# Fitting a nanobody to RsfS

How does a binder cover an oily surface while accommodating the charged groups around it? This site on the ribosomal silencing factor RsfS from Butyrivibrio poses that problem to a nanobody. All structures and binding effects here are computed, not measured.

Target: MDKILNTIYNAIDDKKGGNTRILDISAITTISDYFIVTSGNNYNQVRAIADNVEEELLKKHGMRPERVEGYNNGEWILLDYIDYVIHVFDREQRLFYDIERIWSDGKEIEVK

Starting nanobody: EVQLVESGGGLVQAGGSLRLSCVASGIRASLDFMAWYRQPPGNERDWVATIIGDSTSYADSVKGRFTVSRDNAKNTLYLQMNSLEPEDTATYYCWDILFNIWGQGTLVTVSS

A model of the two together, with the target as the first chain:
């Protein structure tokens, strides 16, 4: 597994992120390489997951996000690291389950 | 950043056809990771169709009547809607899945 992906996954897991998916999209688009989705049980956990991902990527790889969206919202946070696009949803968001269904039903992308 | 603008909505009689357009703009805009949703009056937003790379999928309620396509030269996603029924009345949204970006929507009204 990619060292940066390992850092992201472990940072999510350390904060008990749920239903985590890592999808290699590099064959589908040139815009990014990995689409990463996870969930928290409430807005505090959503922010805690996002904070830990940012902290660990900076500490271990010197990486800063190109863009962060939704941080003060607790329903959804985007961490855009260009080649790694990370979405942290509150698990009550219907859109989180729509993403999972789209992948599962469409047989669109498989994470290796 | 990425922006999406839908157009082509309007009033049409049952059995008719409409083609919706979604123009994507912005440096990192792409049509590789897109979906159409619709929101009927007084209801929640429902999935209609997805296009990921070359793979398309459709909700059962629209399968065989609606077709997604795109024109990469124009950065435009299309939804061709045939054999329209009154229950297709909704505001239609395109969605950039990679960055979780929505357009403003375009209203389709199907009269009996």
């Amino acid at each position: 597994m990619d060292k940066i992906l390992n850092t992201i996954y472990n940072a999510i897991d350390d904060k008990k992120g749920g239903n985590t998916r890592i999808l290699d999209i590099s064959a589908i688009t040139t815009i990014s390489d990995y689409f990463i989705v996870t969930s928290g049980n409430n807005y505090n956990q959503v922010r805690a997951i996002a904070d830990n991902v940012e902290e660990e990527l900076l500490k271990k790889h010197g990486m800063r996000p190109e863009r962060v969206e939704g941080y003060n919202n607790g329903e959804w946070i985007l961490l855009d690291y260009i080649d790694y696009v990370i979405h942290v949803f509150d698990r009550e968001q219907r859109l989180f389950y729509d993403i999972e269904r789209i992948w599962s039903d469409g047989k669109e992308i498989e994470v290796k | 950043e990425v922006q999406l603008v839908e157009s082509g909505g309007g009033l049409v009689q049952a059995g008719g056809s409409l083609r919706l357009s979604c123009v994507a703009s912005g440096i990192r805009a792409s049509l590789d990771f897109m979906a159409w949703y619709r929101q009927p009056p007084g209801n929640e937003r429902d999935w209609v169709a997805t296009i990921i790379g070359d793979s398309t999928s459709y909700a059962d309620s629209v399968k065989g009547r609606f077709t997604v396509s795109r024109d990469n030269a124009k950065n435009t996603l299309y939804l061709q809607m045939n054999s329209l029924e009154p229950e297709d009345t909704a505001t239609y949204y395109c969605w950039d899945i990679l960055f979780n970006i929505w357009g403003q929507g375009t209203l389709v009204t199907v009269s009996s």

Numbering runs sequentially along each chain, without an antibody scheme. Each mutant is compared with the incumbent, the best design so far.

## 1. p.Arg28Tyr/p.Ser30His

In CDR1, Arg28 salt-bridges target Asp80 and hydrogen-bonds to the backbone of target Ile31 and Ile82; Ser30 touches Ile31. Does replacing both raise predicted binding?

Result: No, it falls. Both newcomers touch Ile31, but arginine's polar links vanish. That loss may matter, though neither mutation is isolated.

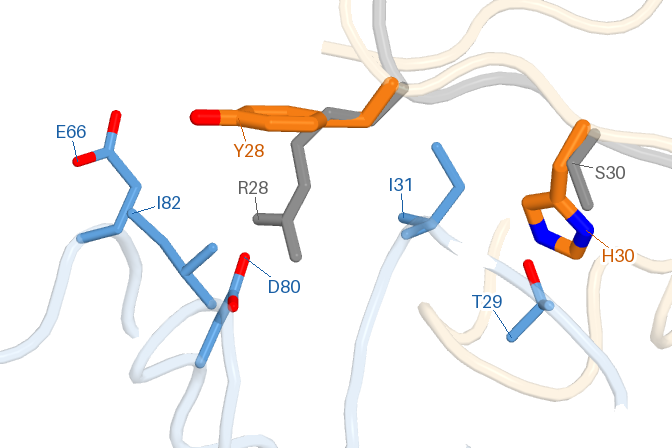
p.Arg28Tyr/p.Ser30His near target Ile31 and Asp80, with old side chains gray, new ones orange and target residues blue. Only one of the repeated predictions is pictured each time, with dashes for its possible hydrogen bonds; the text goes by what most predictions agree on, which may be fewer bonds.

## 2. p.Asn100Asp

Asn100, in CDR3, rests against target Trp76. Is an aspartate predicted to bind more strongly?

Result: No, more weakly. The contact remains, but a charge is probably costly beside this aromatic ring.

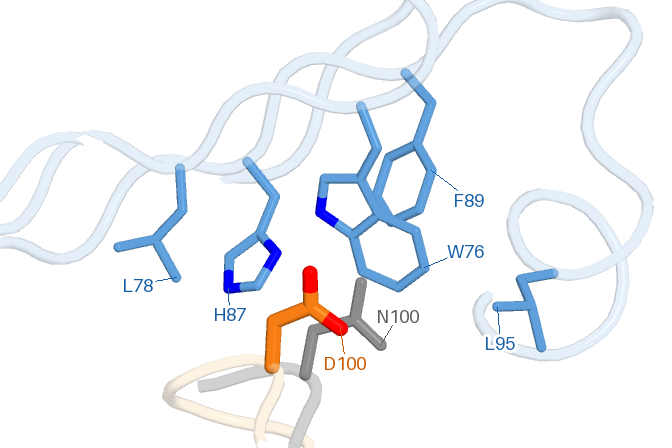
p.Asn100Asp near target Trp76 and Phe89.

## 3. p.Asp32Ser/p.Phe33Tyr

CDR1's Asp32 hydrogen-bonds to target Thr29, while Phe33 lies against target Ile25, Ile28, Phe35 and Trp103. What follows from changing both?

Result: Sharply reduced predicted binding. Ser32 lacks the hydrogen bond and Tyr33 loses Trp103. A hydroxyl may suit this oily patch poorly, but either mutation could contribute.

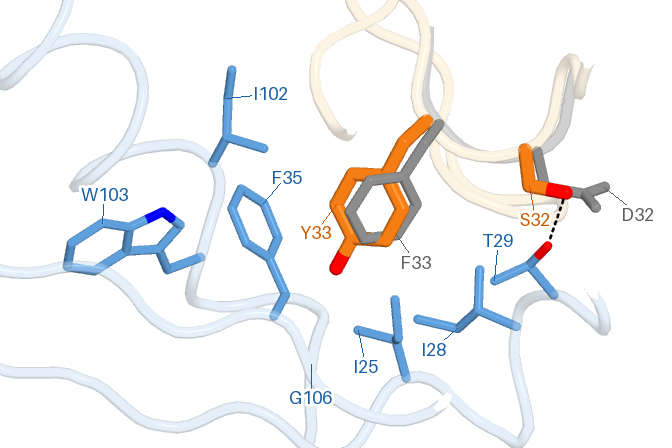
p.Asp32Ser/p.Phe33Tyr near target Ile28, Thr29 and Phe35.

## 4. p.Ser30Asn/p.Thr50Val

Ser30 touches target Ile31, and CDR2's Thr50 touches target Ile102. Is predicted binding diminished in this mutant?

Result: Yes. Both contacts persist, but binder Arg28 loses its backbone hydrogen bonds and sits near the like-charged target Arg67, suggesting an indirect cost.

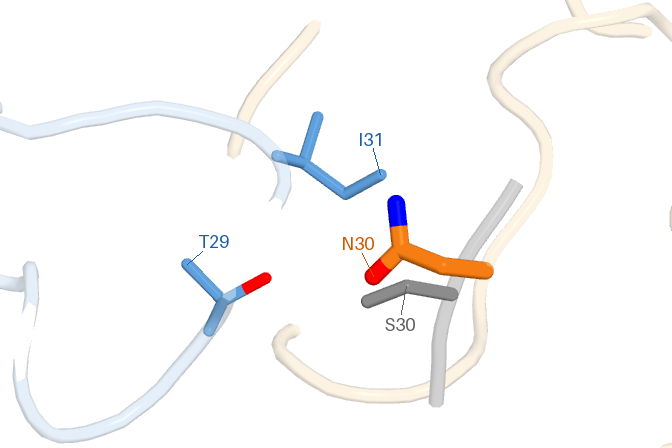
p.Ser30Asn near target Thr29 and Ile31.

## 5. p.Asp32Glu

Asp32 touches target Ile28 and hydrogen-bonds to Thr29. Does a longer acid raise predicted binding?

Result: It lowers it. Glu32 still touches Thr29 but loses the bond and Ile28, so it probably overreaches.

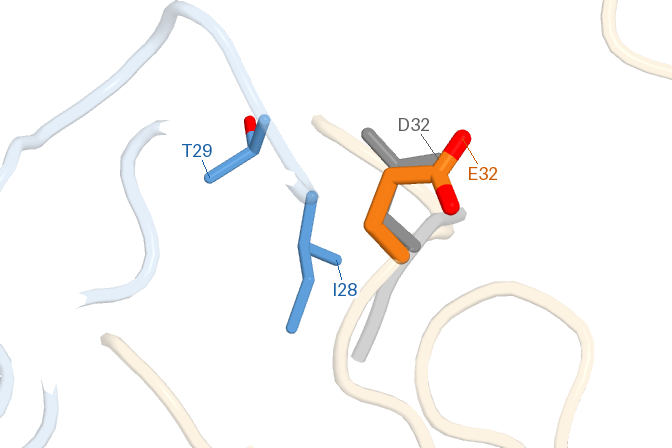
p.Asp32Glu beside target Ile28 and Thr29.

## 6. p.Phe33Trp/p.Asn100Ile

Phe33 occupies the patch around target Ile25 and Phe35; Asn100 touches only target Trp76. Is this mutant predicted to bind more strongly?

Result: Yes, and it becomes the incumbent. Trp33 trades target Trp103 for Ile102, while Ile100 adds target His87, Phe89 and Ile99. Binder Arg45 gains a salt bridge to target Asp98. Fuller hydrophobic coverage is a likely reason, with the credit undivided.

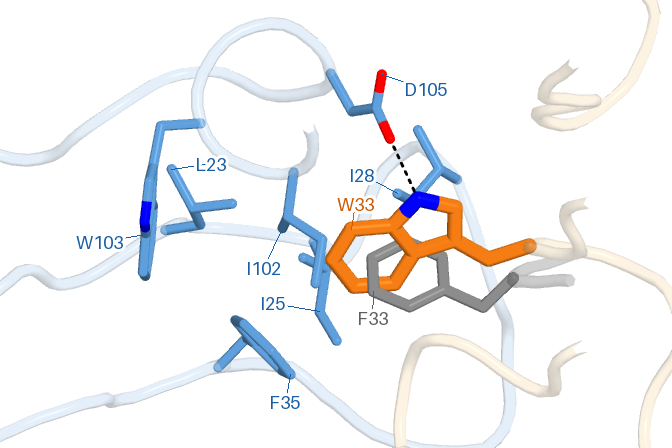
p.Phe33Trp among target Ile25, Phe35 and Ile102.

## 7. p.Leu98Tyr

CDR3's Leu98 contacts target Ile31, Ser32 and Val85, and makes a backbone hydrogen bond with target His87. What does tyrosine do here?

Result: Predicted binding drops steeply. Tyr98 keeps those neighbours but loses the bond, perhaps because its bulk displaces the loop.

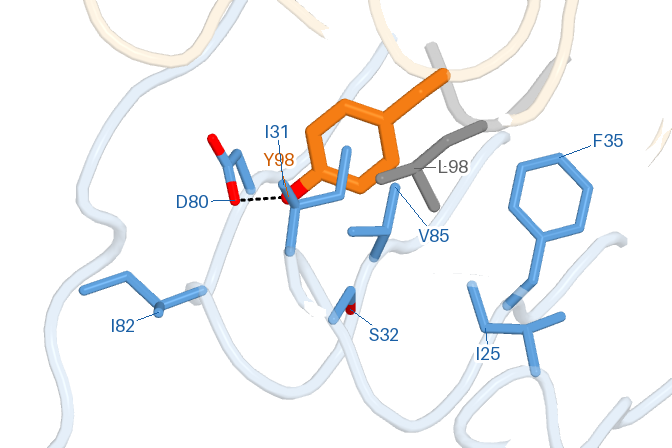
p.Leu98Tyr near target Ile31, Ser32 and Val85.

## 8. p.Leu98Gln

With Leu98 still against target Ile31, Ser32 and Val85, does glutamine diminish predicted binding?

Result: It does. Gln98 keeps the backbone bond and touches target Ile25 and Ile31, but a polar amide probably suits them poorly.

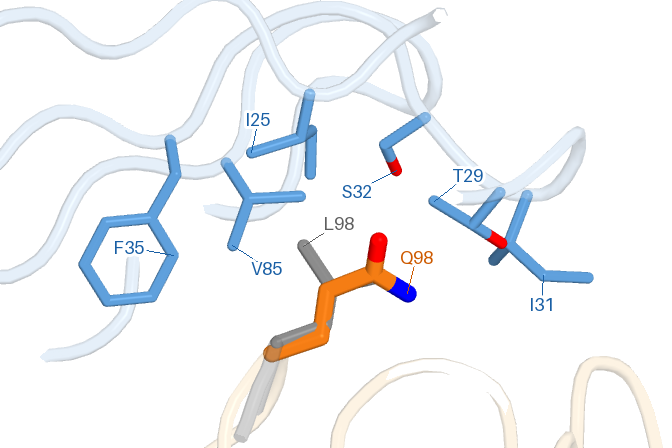
p.Leu98Gln near target Ile25 and Ile31.

## 9. p.Gly53Met/p.Ser57Asp

In CDR2, Gly53 grazes target Ile28 and Ser57 has no lasting partner. Do these mutations raise predicted binding?

Result: They lower it greatly. Asp57 salt-bridges target Arg101, but Met53 only grazes Ile28, and binder Arg45 loses its bridge. The new ion pair apparently cannot offset disruption elsewhere.

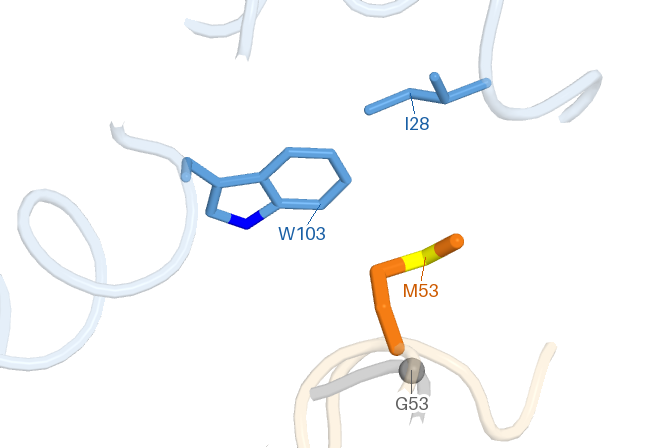
p.Gly53Met near target Ile28 and Trp103, with the old binder overlaid on the new pose.

## 10. p.Arg28Leu/p.Leu98Val

Arg28 pairs with target Asp80, and Leu98 bonds through the backbone to target His87. Is this mutant predicted to bind more strongly?

Result: No, far more weakly. No reliable binding arrangement emerges, so contacts cannot explain the drop.

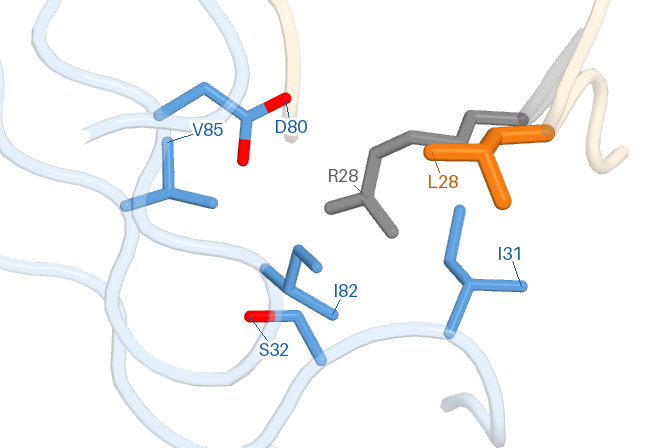
p.Arg28Leu near target Asp80 and Ile82, with the mutant overlaid on the earlier design's pose.

## 11. p.Asp32Ser/p.Ser57Ala

Asp32 hydrogen-bonds to target Thr29, while Ser57 has no steady partner. What is the consequence of shrinking both?

Result: Essentially unaltered predicted binding; the incumbent stays. Ser32 bonds to the backbone of target Ile28 instead, and Ala57 remains unengaged. Position 32 apparently needs no charge.

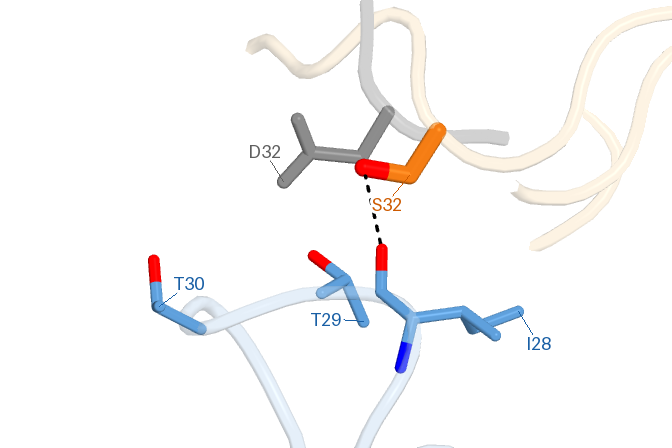
p.Asp32Ser beside target Ile28 and Thr29.

## 12. p.Trp95Lys/p.Ile97Leu

In CDR3, Trp95 covers target Leu95 and Ile99, and Ile97 meets target Ile102. Is predicted binding diminished by these replacements?

Result: Yes, severely. Both newcomers only brush the target, and binder Arg45 loses its bridge. Lost hydrophobic cover on the helix is a plausible cause.

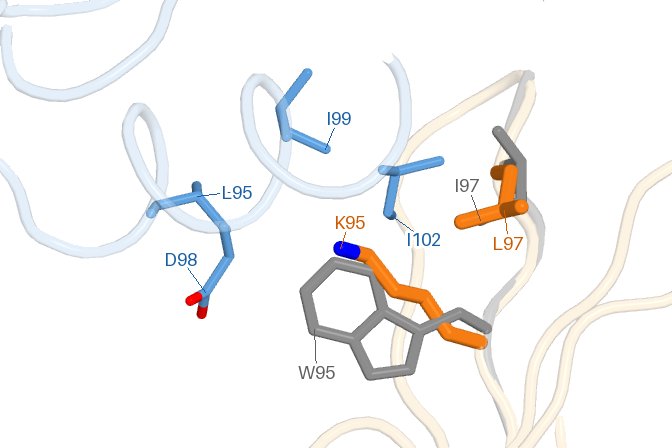
p.Trp95Lys/p.Ile97Leu facing target Leu95, Ile99 and Ile102.

## 13. p.Ile100Gln

Ile100 nestles among target Trp76, His87, Phe89 and Ile99. Does glutamine raise predicted binding?

Result: No, it falls sharply. Gln100 retains only Trp76 and His87. This single mutation suggests that the pocket rewards a nonpolar occupant.

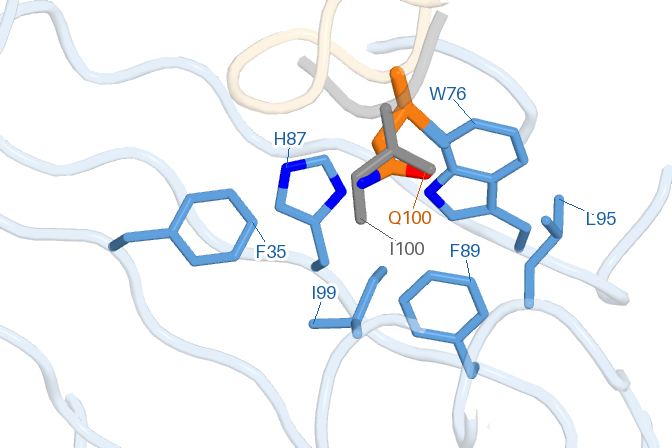
p.Ile100Gln near target Trp76, Phe89 and Ile99.

## 14. p.Leu98Ile

Leu98 touches target Ile31, Ser32 and Val85. Is its isomer predicted to bind more strongly?

Result: Yes, and this mutant becomes the incumbent. Ile98 keeps Ile31 and the His87 backbone bond, exchanging Ser32 and Val85 for target Ile25 and Thr29. Branching nearer the backbone may fit better while preserving hydrophobicity.

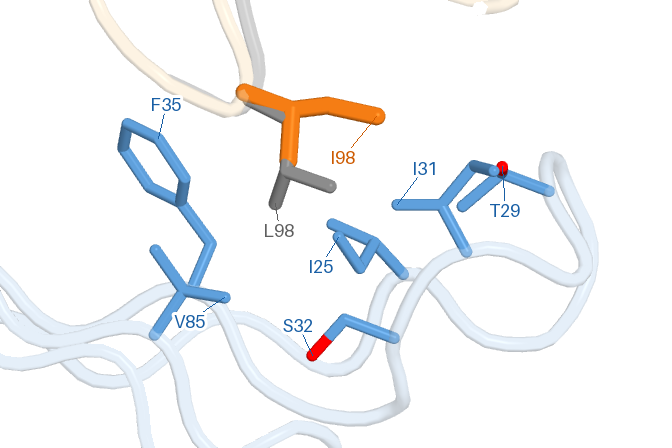
p.Leu98Ile among target Ile25, Thr29 and Ile31.

## 15. p.Asp32Asn/p.Ile98Tyr

Asp32 and Ile98 both contact target Thr29, and Ile98 also meets Ile25 and Ile31. What follows from replacing both?

Result: Greatly reduced predicted binding, with no dependable pose to inspect. Tyrosine's earlier showing makes it a suspect, though Asn32 is untested alone.

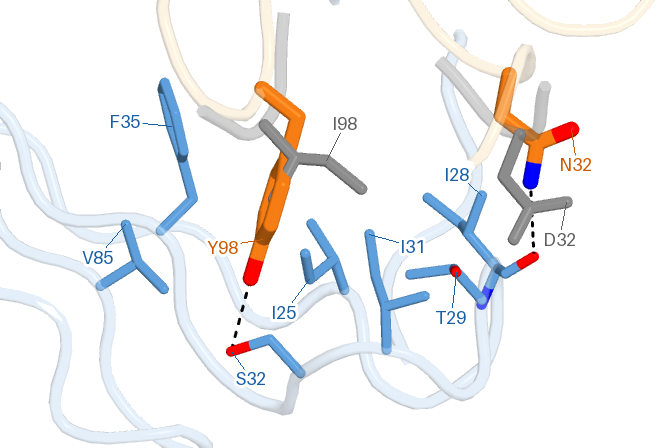
p.Asp32Asn/p.Ile98Tyr near target Ile25, Thr29 and Ile31.

## 16. p.Ile100Gln

In the current incumbent, Ile100 reaches target Leu95 as well as Trp76, His87, Phe89 and Ile99. Does glutamine diminish predicted binding in this setting?

Result: Yes, heavily. Again only Trp76 and His87 remain, and binder Arg45 loses its bridge, reinforcing the case for a nonpolar side chain.

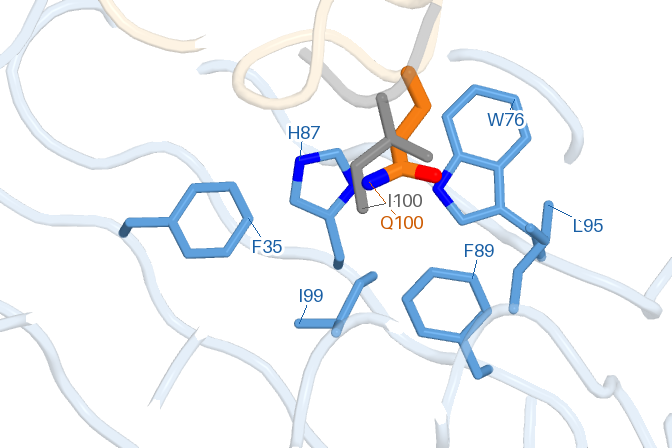
p.Ile100Gln near target Phe89, Leu95 and Ile99.

## What this target wants

The best design is mutant 14, carrying p.Phe33Trp/p.Leu98Ile/p.Asn100Ile. It is predicted to bind far better than the start, through a confidently modelled interface.

Final nanobody: EVQLVESGGGLVQAGGSLRLSCVASGIRASLDWMAWYRQPPGNERDWVATIIGDSTSYADSVKGRFTVSRDNAKNTLYLQMNSLEPEDTATYYCWDIIFIIWGQGTLVTVSS

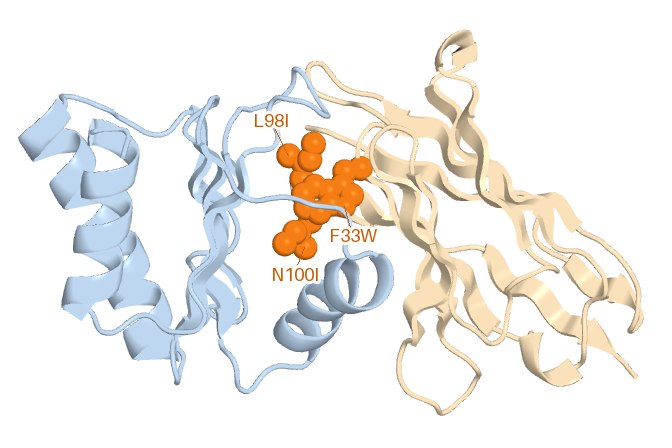
The final complex, with target pale blue, binder pale orange and changed side chains as orange spheres.

The predictions favor a well-fitted hydrophobic centre. Binder Ile100 fills the pocket by target Trp76 and Phe89, and binder Ile98 meets target Ile25 and Ile31 while keeping its backbone bond to His87. The best design also retains binder Trp33 against target Ile25 and Phe35, and binder Trp95 and Ile97 along the helix, though none of these was tested alone.

Around that centre, the models favor keeping binder Arg28 paired with target Asp80, binder Glu44 with target Arg94 and binder Arg45 with target Asp98, plus a short hydrogen-bonding side chain at binder position 32. They argue against glutamate there, polar or charged groups at position 100, and tyrosine or glutamine at position 98.